Client: The target is a transcription regulator protein from Sphingomonas, possibly just one domain of it, and the binder is a 66-residue minibinder.

Target: MTVARDAVSAGLRDFYLRTHRLLDGLMKDTGASFARARLLGYIHKEGPVRSTDIAESMAYAPRTVTVAIDALEREGLVRRDQDPADRRAKYISITDAGLAALCAAEPTKQRFVDSLYRALTDEEALQLARLIGKLNDRLEEIQAECAAEQAGSAG

Starting binder: MTLQELKREFFERSVPAATFEHKNEVAKEIIEEYFDDFESPEEIKEFLEVAEDISRDQMKDFFDVL

A model of the two together, with the target as the first chain:
Amino acid sequence: MTVARDAVSAGLRDFYLRTHRLLDGLMKDTGASFARARLLGYIHKEGPVRSTDIAESMAYAPRTVTVAIDALEREGLVRRDQDPADRRAKYISITDAGLAALCAAEPTKQRFVDSLYRALTDEEALQLARLIGKLNDRLEEIQAECAAEQAGSAG
Amino acid sequence: MTLQELKREFFERSVPAATFEHKNEVAKEIIEEYFDDFESPEEIKEFLEVAEDISRDQMKDFFDVL
């Protein structure tokens, strides 16, 4: 039904835009964005780490990691240390200031997420996940169909 | 400002921009504000390529938080 599809599309767009704006605003008051908090969290849990480890684990482009770490280092939230076994390798660790920023941000993020999902029962949340899963499965099929068409056209 | 500083400026200013369209406007604004700080067309191209990478990765991050 075309009306139902339009409602889904508009709802997803509205959900994404409103959630992003609200979460960013709430996290900004803590001195961290949700992106910074996530990166600091990884470095805290897994550090010391190299930039390549961050790029692989977070699925970031290497150039994103370079810029993000430079920004965090400039603010004193992480530090780089020389690898004693390889002078060209630097390891990245969280600082005390970085940990304080992470600890200030995490409860705010968690309260927002908990408050948002309170709108759904467990049954409703599972149903939503199943419906989204059906669409994701269909996207994988479309992807395969597009790849097959390109291979046939190239021939 | 150096190219590295311009990339950092984009990273910081683009976080609150929710869509690729809005993030692209941030990149355009930086190019307009700091046009004379780019030493060559190659630097502008590199800045835009990095901005695209950053934008894509920031968009992915949103769903990992939820």
């Amino acid at each position: 039904m075309t009306v139902a599809r339009d409602a889904v599309s508009a709802g997803l767009r509205d959900f994404y835009l409103r959630t992003h704006r609200l979460l960013d605003g709430l996290m900004k008051d803590t001195g961290a964005s949700f992106a910074r908090a996530r990166l600091l969290g990884y470095i805290h849990k897994e550090g010391p780490v190299r930039s390549t480890d961050i790029a692989e684990s977070m699925a970031y482009a290497p150039r994103t990691v370079t810029v993000a770490i430079d920004a965090l280092e400039r603010e004193g939230l992480v530090r780089r240390d020389q690898d004693p076994a390889d002078r060209r390798a630097k390891y990245i660790s969280i600082t005390d200031a970085g940990l304080a920023a992470l600890c200030a941000a995490e409860p705010t993020k968690q309260r927002f997420v908990d408050s948002l999902y309170r709108a759904l029962t467990d049954e409703e949340a599972l149903q939503l996940a199943r419906l989204i899963g059906k669409l994701n499965d269909r996207l994988e099929e479309i992807q395969a169909e597009c790849a097959a068409e390109q291979a046939g056209s190239a021939g | 400002m150096t190219l590295q500083e311009l990339k950092r400026e984009f990273f910081e200013r683009s976080v609150p921009a929710a869509t690729f369209e809005h993030k692209n406007e941030v990149a355009k604004e930086i190019i307009e504000e700091y046009f004379d700080d780019f030493e060559s067309p190659e630097e502008i191209k590199e800045f835009l390529e990095v901005a695209e990478d950053i934008s894509r990765d920031q968009m992915k991050d949103f769903f990992d938080v939820l």

What is the site like?

Consultant: It is mostly helical. The binder's first helix lies against target V67, A68 and A71, while its third runs from target R63 and T64 past Y60 and R38 to a largely hydrophobic patch around Y16, T19, L23 and F34. All structures and binding outcomes here are modelled predictions, not measurements. Substitutions are always in the binder, and the partners they touch are the target's. Each variant is built on the best design so far, the template.

Client: Is F62R with D64L neutral for binding? F62 rests on target Y16, T19, H20 and F34, and D64 forms a salt bridge with R38.

Consultant: No, it is predicted to be very detrimental. R62 keeps only Y16 and H20, and L64 touches R38 without pairing with its charge. Lost packing and the lost bridge may both matter.

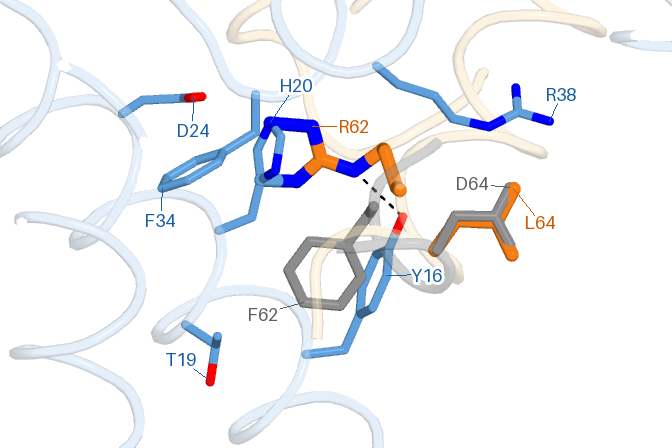
F62R and D64L near target Y16, F34 and R38, with old side chains gray, new ones orange and target residues blue. These views use one predicted model apiece and draw its polar contacts as dashes; a bond that most other predictions lack is treated as absent in the text.

Client: Does P16R with F62I retain, exceed or fall short of the template's binding? P16 only grazes target H20 and D24, and F62 sits as before.

Consultant: It exceeds it in the prediction and becomes the template. R16 forms a salt bridge with target D24, despite nearby K28. I62 stays hydrophobic and trades H20 for L23, perhaps fitting the patch better. Either substitution could be responsible.

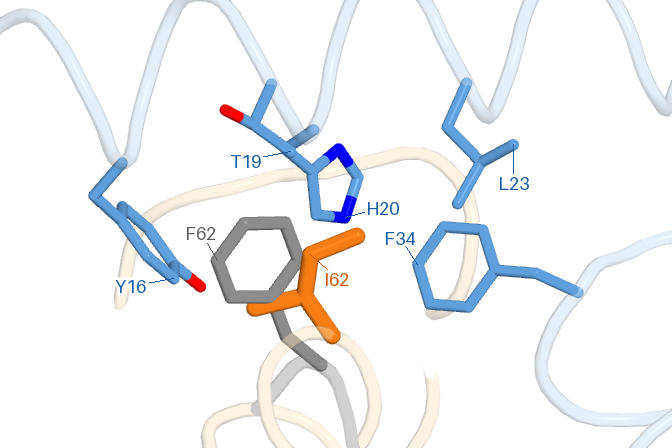
F62I with target Y16, T19, H20, L23 and F34.

Client: Does D53N with M59L tend to improve or spoil binding? D53 pairs with target R63 and contacts A61 and T64, while M59 lies against Y16.

Consultant: It is predicted to spoil it badly. No reliable binding arrangement emerges, so contacts cannot explain why.

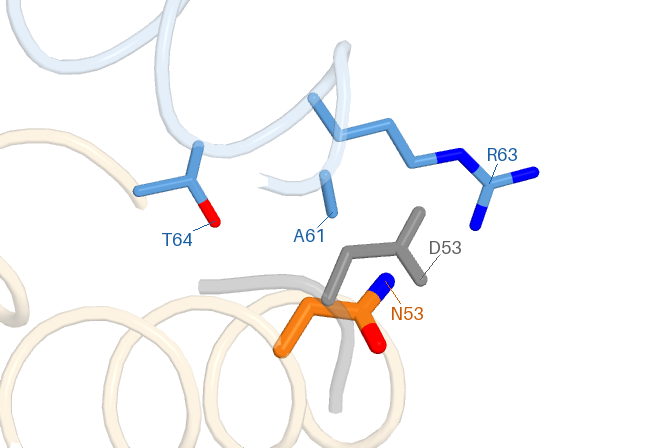
D53N with target A61, R63 and T64.

Client: Are D53A, F63V and D64L neutral together? The aspartates pair with target R63 and R38, and F63 touches Y16.

Consultant: No, predicted binding is far worse. Each new residue still touches that partner, but both salt bridges go, as does binder R16's bridge to D24. A new one from binder E12 to R74 apparently cannot compensate.

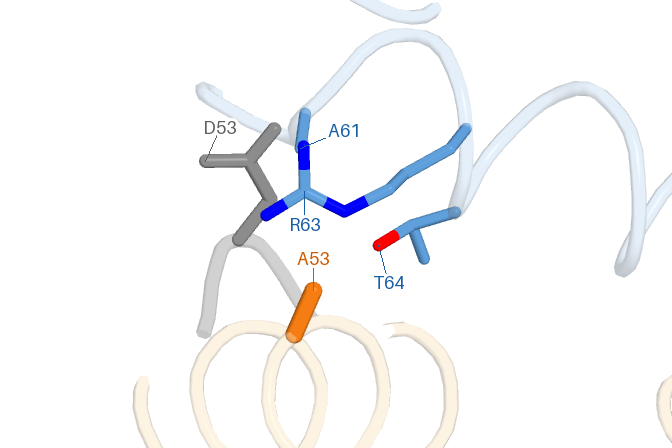
D53A with target A61, R63 and T64.

Client: How do R8E, A18P and I62F compare with the template? R8 touches target A71 and the like-charged R74, A18 meets Y16 and H20, and I62 sits in the hydrophobic patch.

Consultant: They are predicted to fall short. E8 pairs with R74 but approaches acidic D70, P18 adds L17, and F62 misses L23 and F34. Repulsion and poorer packing may outweigh the gains.

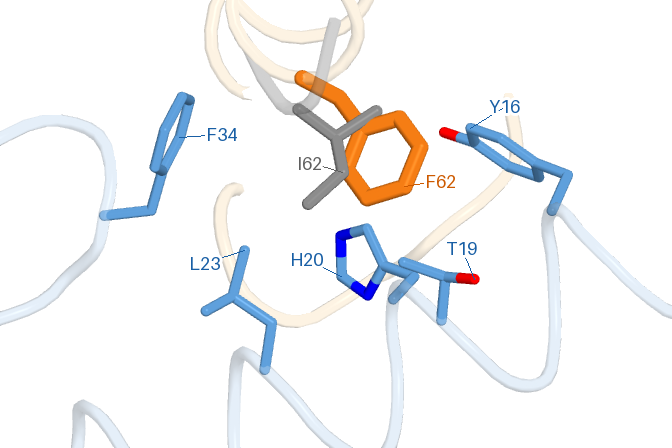
I62F with target Y16, T19, H20, L23 and F34.

Client: Do D64A and L66H help or hurt? D64 pairs with target R38, and L66 lies on F15 and T19.

Consultant: They hurt greatly in the model. The binder shifts, H66 finds no stable partner, and the bridges to R38 and D24 disappear. Histidine may be too polar to replace this leucine.

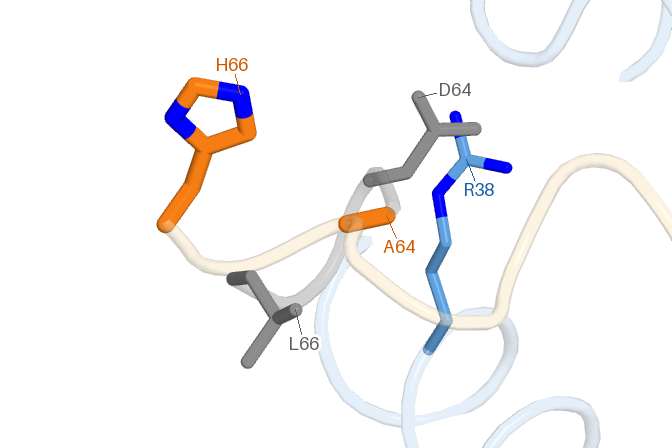
L66H and D64A with target R38, the old binder overlaid on the new pose.

Client: Is the combination of E12N, A17N and D64L neutral? E12 is near the like-charged target E75, A17 brushes H20, and D64 pairs with R38.

Consultant: No, it is predicted to be detrimental. Both asparagines hardly reach the target, so relieving the repulsion probably buys less than losing the R38 bridge costs.

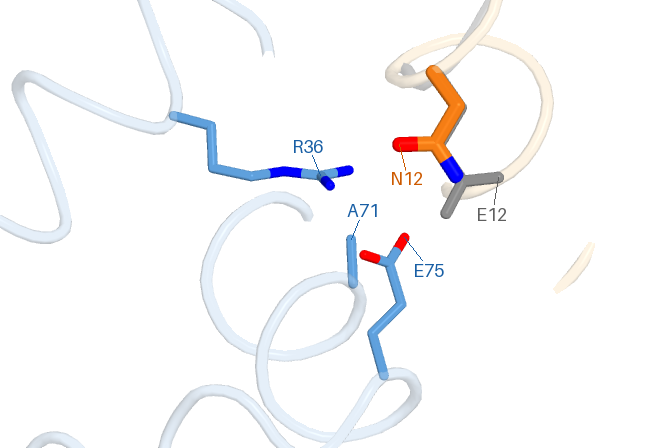
E12N with target R36, A71 and E75.

Client: Does V15A with I54H retain the template's binding? V15 skims target H20, S33 and A35, and I54 presses on T64 and V67.

Consultant: It falls far short in the prediction, with no trustworthy placement. A polar ring may suit V67 poorly, though V15A could contribute.

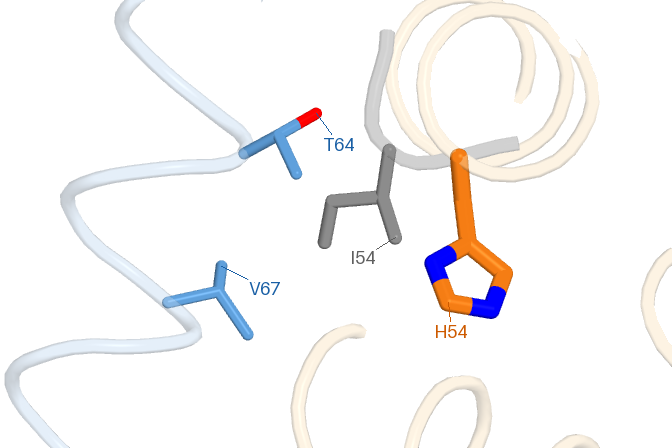
I54H with target T64 and V67.

Client: Do D64N and L66R improve or spoil binding? Again the old partners are target R38 for D64, and F15 and T19 for L66.

Consultant: They are expected to spoil it severely. The binder moves, N64 loses the charge pairing, R66 holds no lasting contact, and the D24 bridge breaks. As with histidine, a polar residue at 66 seems unable to stand in for leucine.

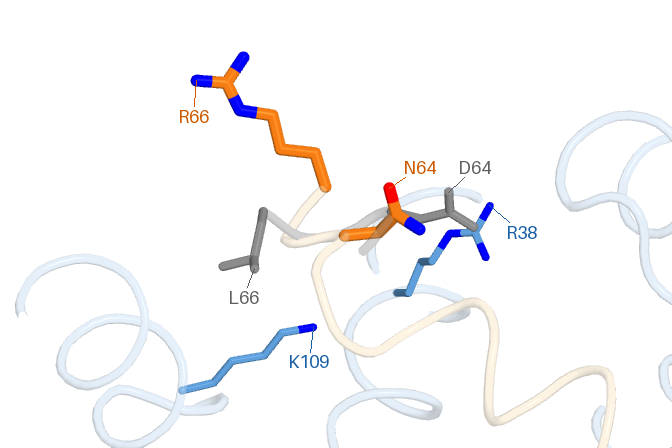
L66R and D64N with target R38 and K109, the old binder overlaid on the new pose.

Client: Is F11V with I54N neutral? F11 covers target V67, A68 and A71, and I54 meets T64 and V67.

Consultant: No, it is strongly detrimental in the model, which cannot place the binder with confidence. Both substitutions remove hydrophobic bulk around V67, a plausible cause.

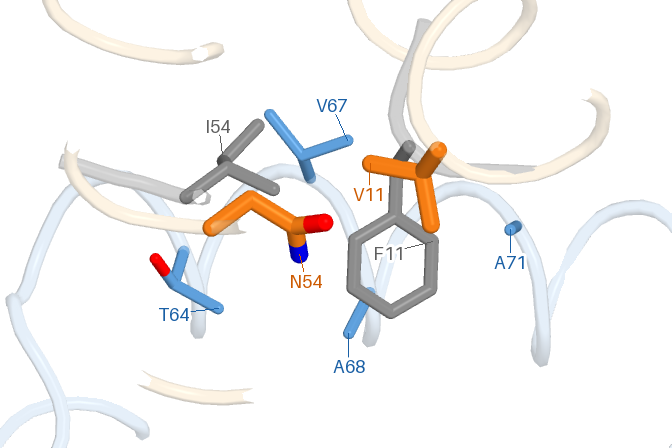
F11V and I54N with target T64, V67, A68 and A71.

Client: Where do K60F and V65D stand against the template? K60 hydrogen-bonds to the backbone of target A59, and V65 touches L23, F34 and K109.

Consultant: Below it in predicted binding. F60 gives up its hydrogen bond for contact with Y16, and D65 pairs with K109 but leaves L23 and F34. The new bridge may not repay those losses.

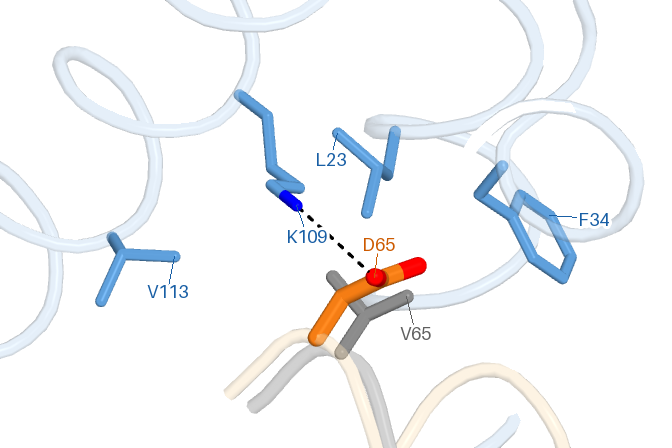
V65D with target L23, F34, K109 and V113.

Client: Do R8G, V15Q and D53R help or hurt? R8 lies by target A71 and R74, V15 makes only glancing contacts, and D53 pairs with R63.

Consultant: They are predicted to help, and this variant becomes the template. Q15 hydrogen-bonds to target S33 and, through backbone, to H20. G8 removes a positive charge beside R74, and binder F11 gains Y60 and T64. R53 lies against A61 and R63 with no salt bridge, so that pairing is dispensable here. New hydrogen bonds and less repulsion at R74 may explain the gain, but no substitution is tested alone.

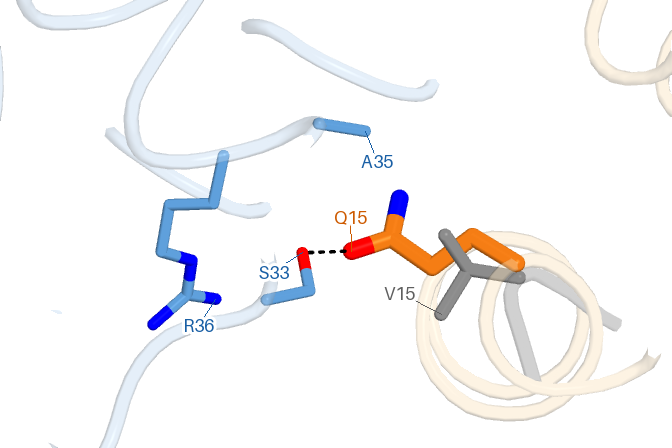
V15Q with target S33, A35 and R36.

Client: Is Q15K with I62G neutral? Q15 bonds to target S33 and H20, and I62 contacts Y16, T19, H20, L23 and F34.

Consultant: No, the predicted loss is large, and no convincing complex forms. Glycine probably leaves the patch unfilled and may loosen the helix, while lysine may not reproduce glutamine's bonds.

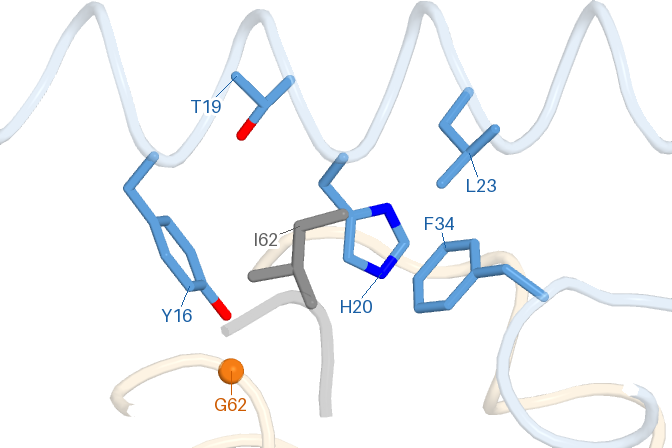
I62G with target Y16, L23 and F34, overlaid on the template's pose.

Client: Do I54V, D57V and V65I match the template? I54 touches target T64 and V67, D57 hydrogen-bonds to T64 and the A61 backbone, and V65 meets F34, R38 and K109.

Consultant: They fall well short in the model, without a dependable placement. Valine cannot make D57's side-chain hydrogen bonds, which may be the main cost.

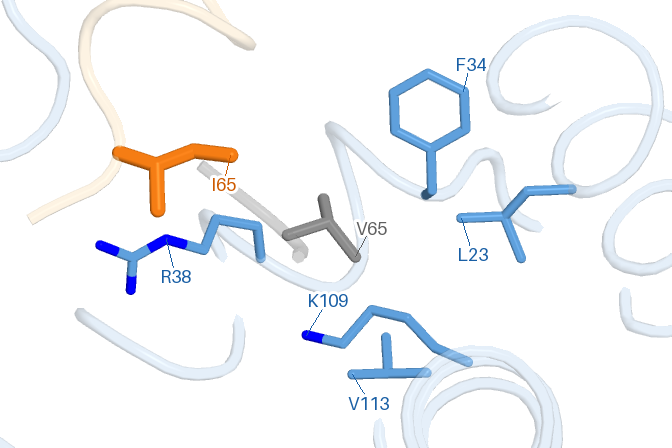
V65I with target F34, R38 and K109, overlaid on the template's pose.

Client: Does Q15D with E49Q improve or spoil binding? Q15 bonds to target S33 and H20, while E49 now scarcely reaches R63.

Consultant: It tends to spoil predicted binding. D15 keeps S33 and adds the A35 backbone but loses H20, and Q49 stays peripheral. Binder F11 and V65 lose V67 and F34 respectively, though they gain other partners, so the contacts give no clear reason.

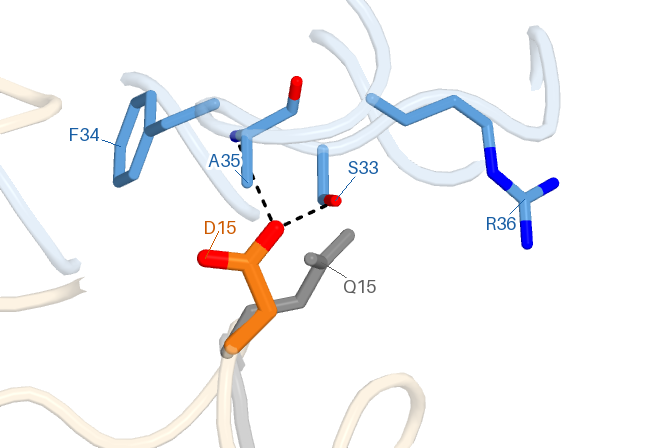
Q15D with target S33, F34, A35 and R36.

Client: Are D61V, V65I and L66M neutral together? D61 hydrogen-bonds to target Y60, V65 contacts F34, R38 and K109, and L66 rests on F15.

Consultant: No, they are predicted to be very harmful, leaving the binder's position uncertain. Losing the Y60 bond or crowding position 65 could be to blame.

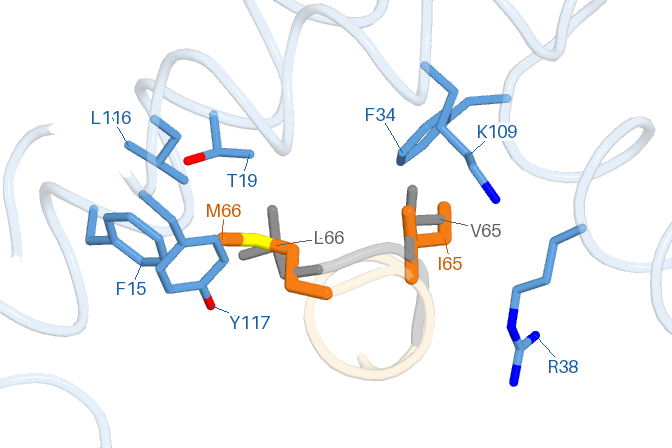
L66M and V65I with target F15, F34, R38 and K109.

Client: Does R53K with F63A retain, exceed or fall short of the template? R53 touches target A61 and R63, and F63 lies on F15 and Y16.

Consultant: It falls far short in the prediction. K53 keeps only R63, A63 has no consistent partner, and binder F11 loses Y60 and T64. Removing the ring from two aromatic neighbours is a likely contributor.

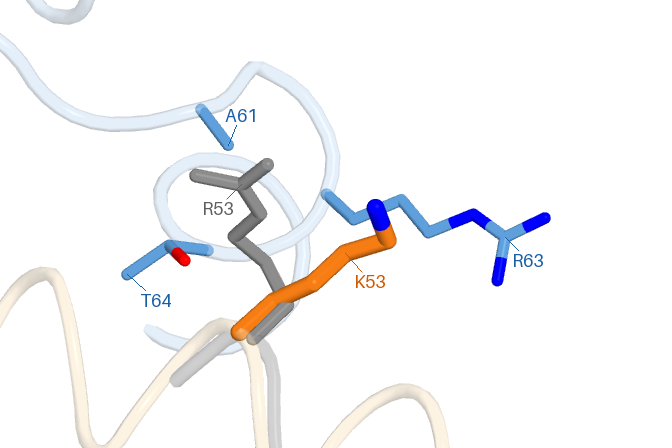
R53K with target A61, R63 and T64.

Client: Do F11Y, E12Y and A18Q help or hurt? F11 contacts target Y60, T64, V67 and A68, E12 pairs with R36 near E75, and A18 meets Y16 and H20.

Consultant: They hurt predicted binding greatly, and no credible arrangement appears. All three add bulk and E12Y removes a charge, but the cause is unresolved.

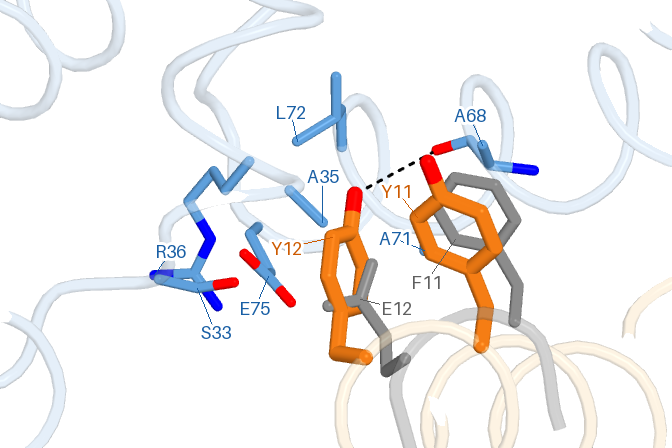
F11Y and E12Y with target R36, A68, A71 and E75.

Client: Which design is best overall?

Consultant: The one carrying R8G, V15Q, P16R, D53R and F62I. It is predicted to bind far better than the start, with a confidently modelled interface.

Final binder: MTLQELKGEFFERSQRAATFEHKNEVAKEIIEEYFDDFESPEEIKEFLEVAERISRDQMKDIFDVL

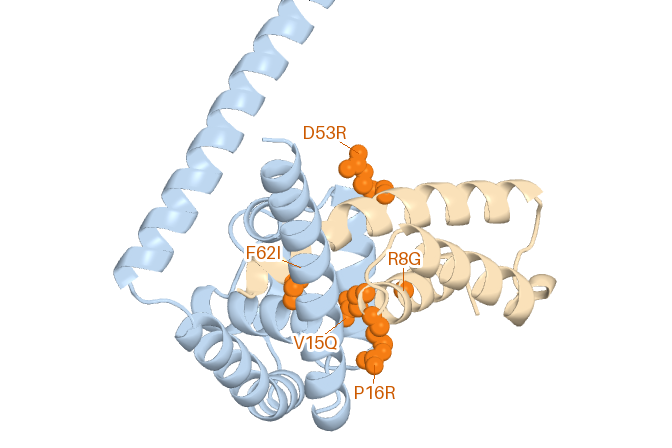
The final complex, with the target pale blue, the binder pale orange and side chains that differ from the start as orange spheres.

Client: What does this target want from a binder?

Consultant: The predictions favor two hydrophobic groups: binder F11 and I54 around target T64 and V67, and binder I62, F63, V65 and L66 across target F15, Y16, L23 and F34. Polar contacts support them: binder Q15 to target S33, R16 to D24, D57 to T64 and the A61 backbone, and D61 to Y60.

They disfavor polar or charged replacements in those groups, shrinking 11, 62 or 63, and replacing binder D64 beside target R38. A new salt bridge does not ensure a better result. Since substitutions always come in combination, each single-position preference remains an inference.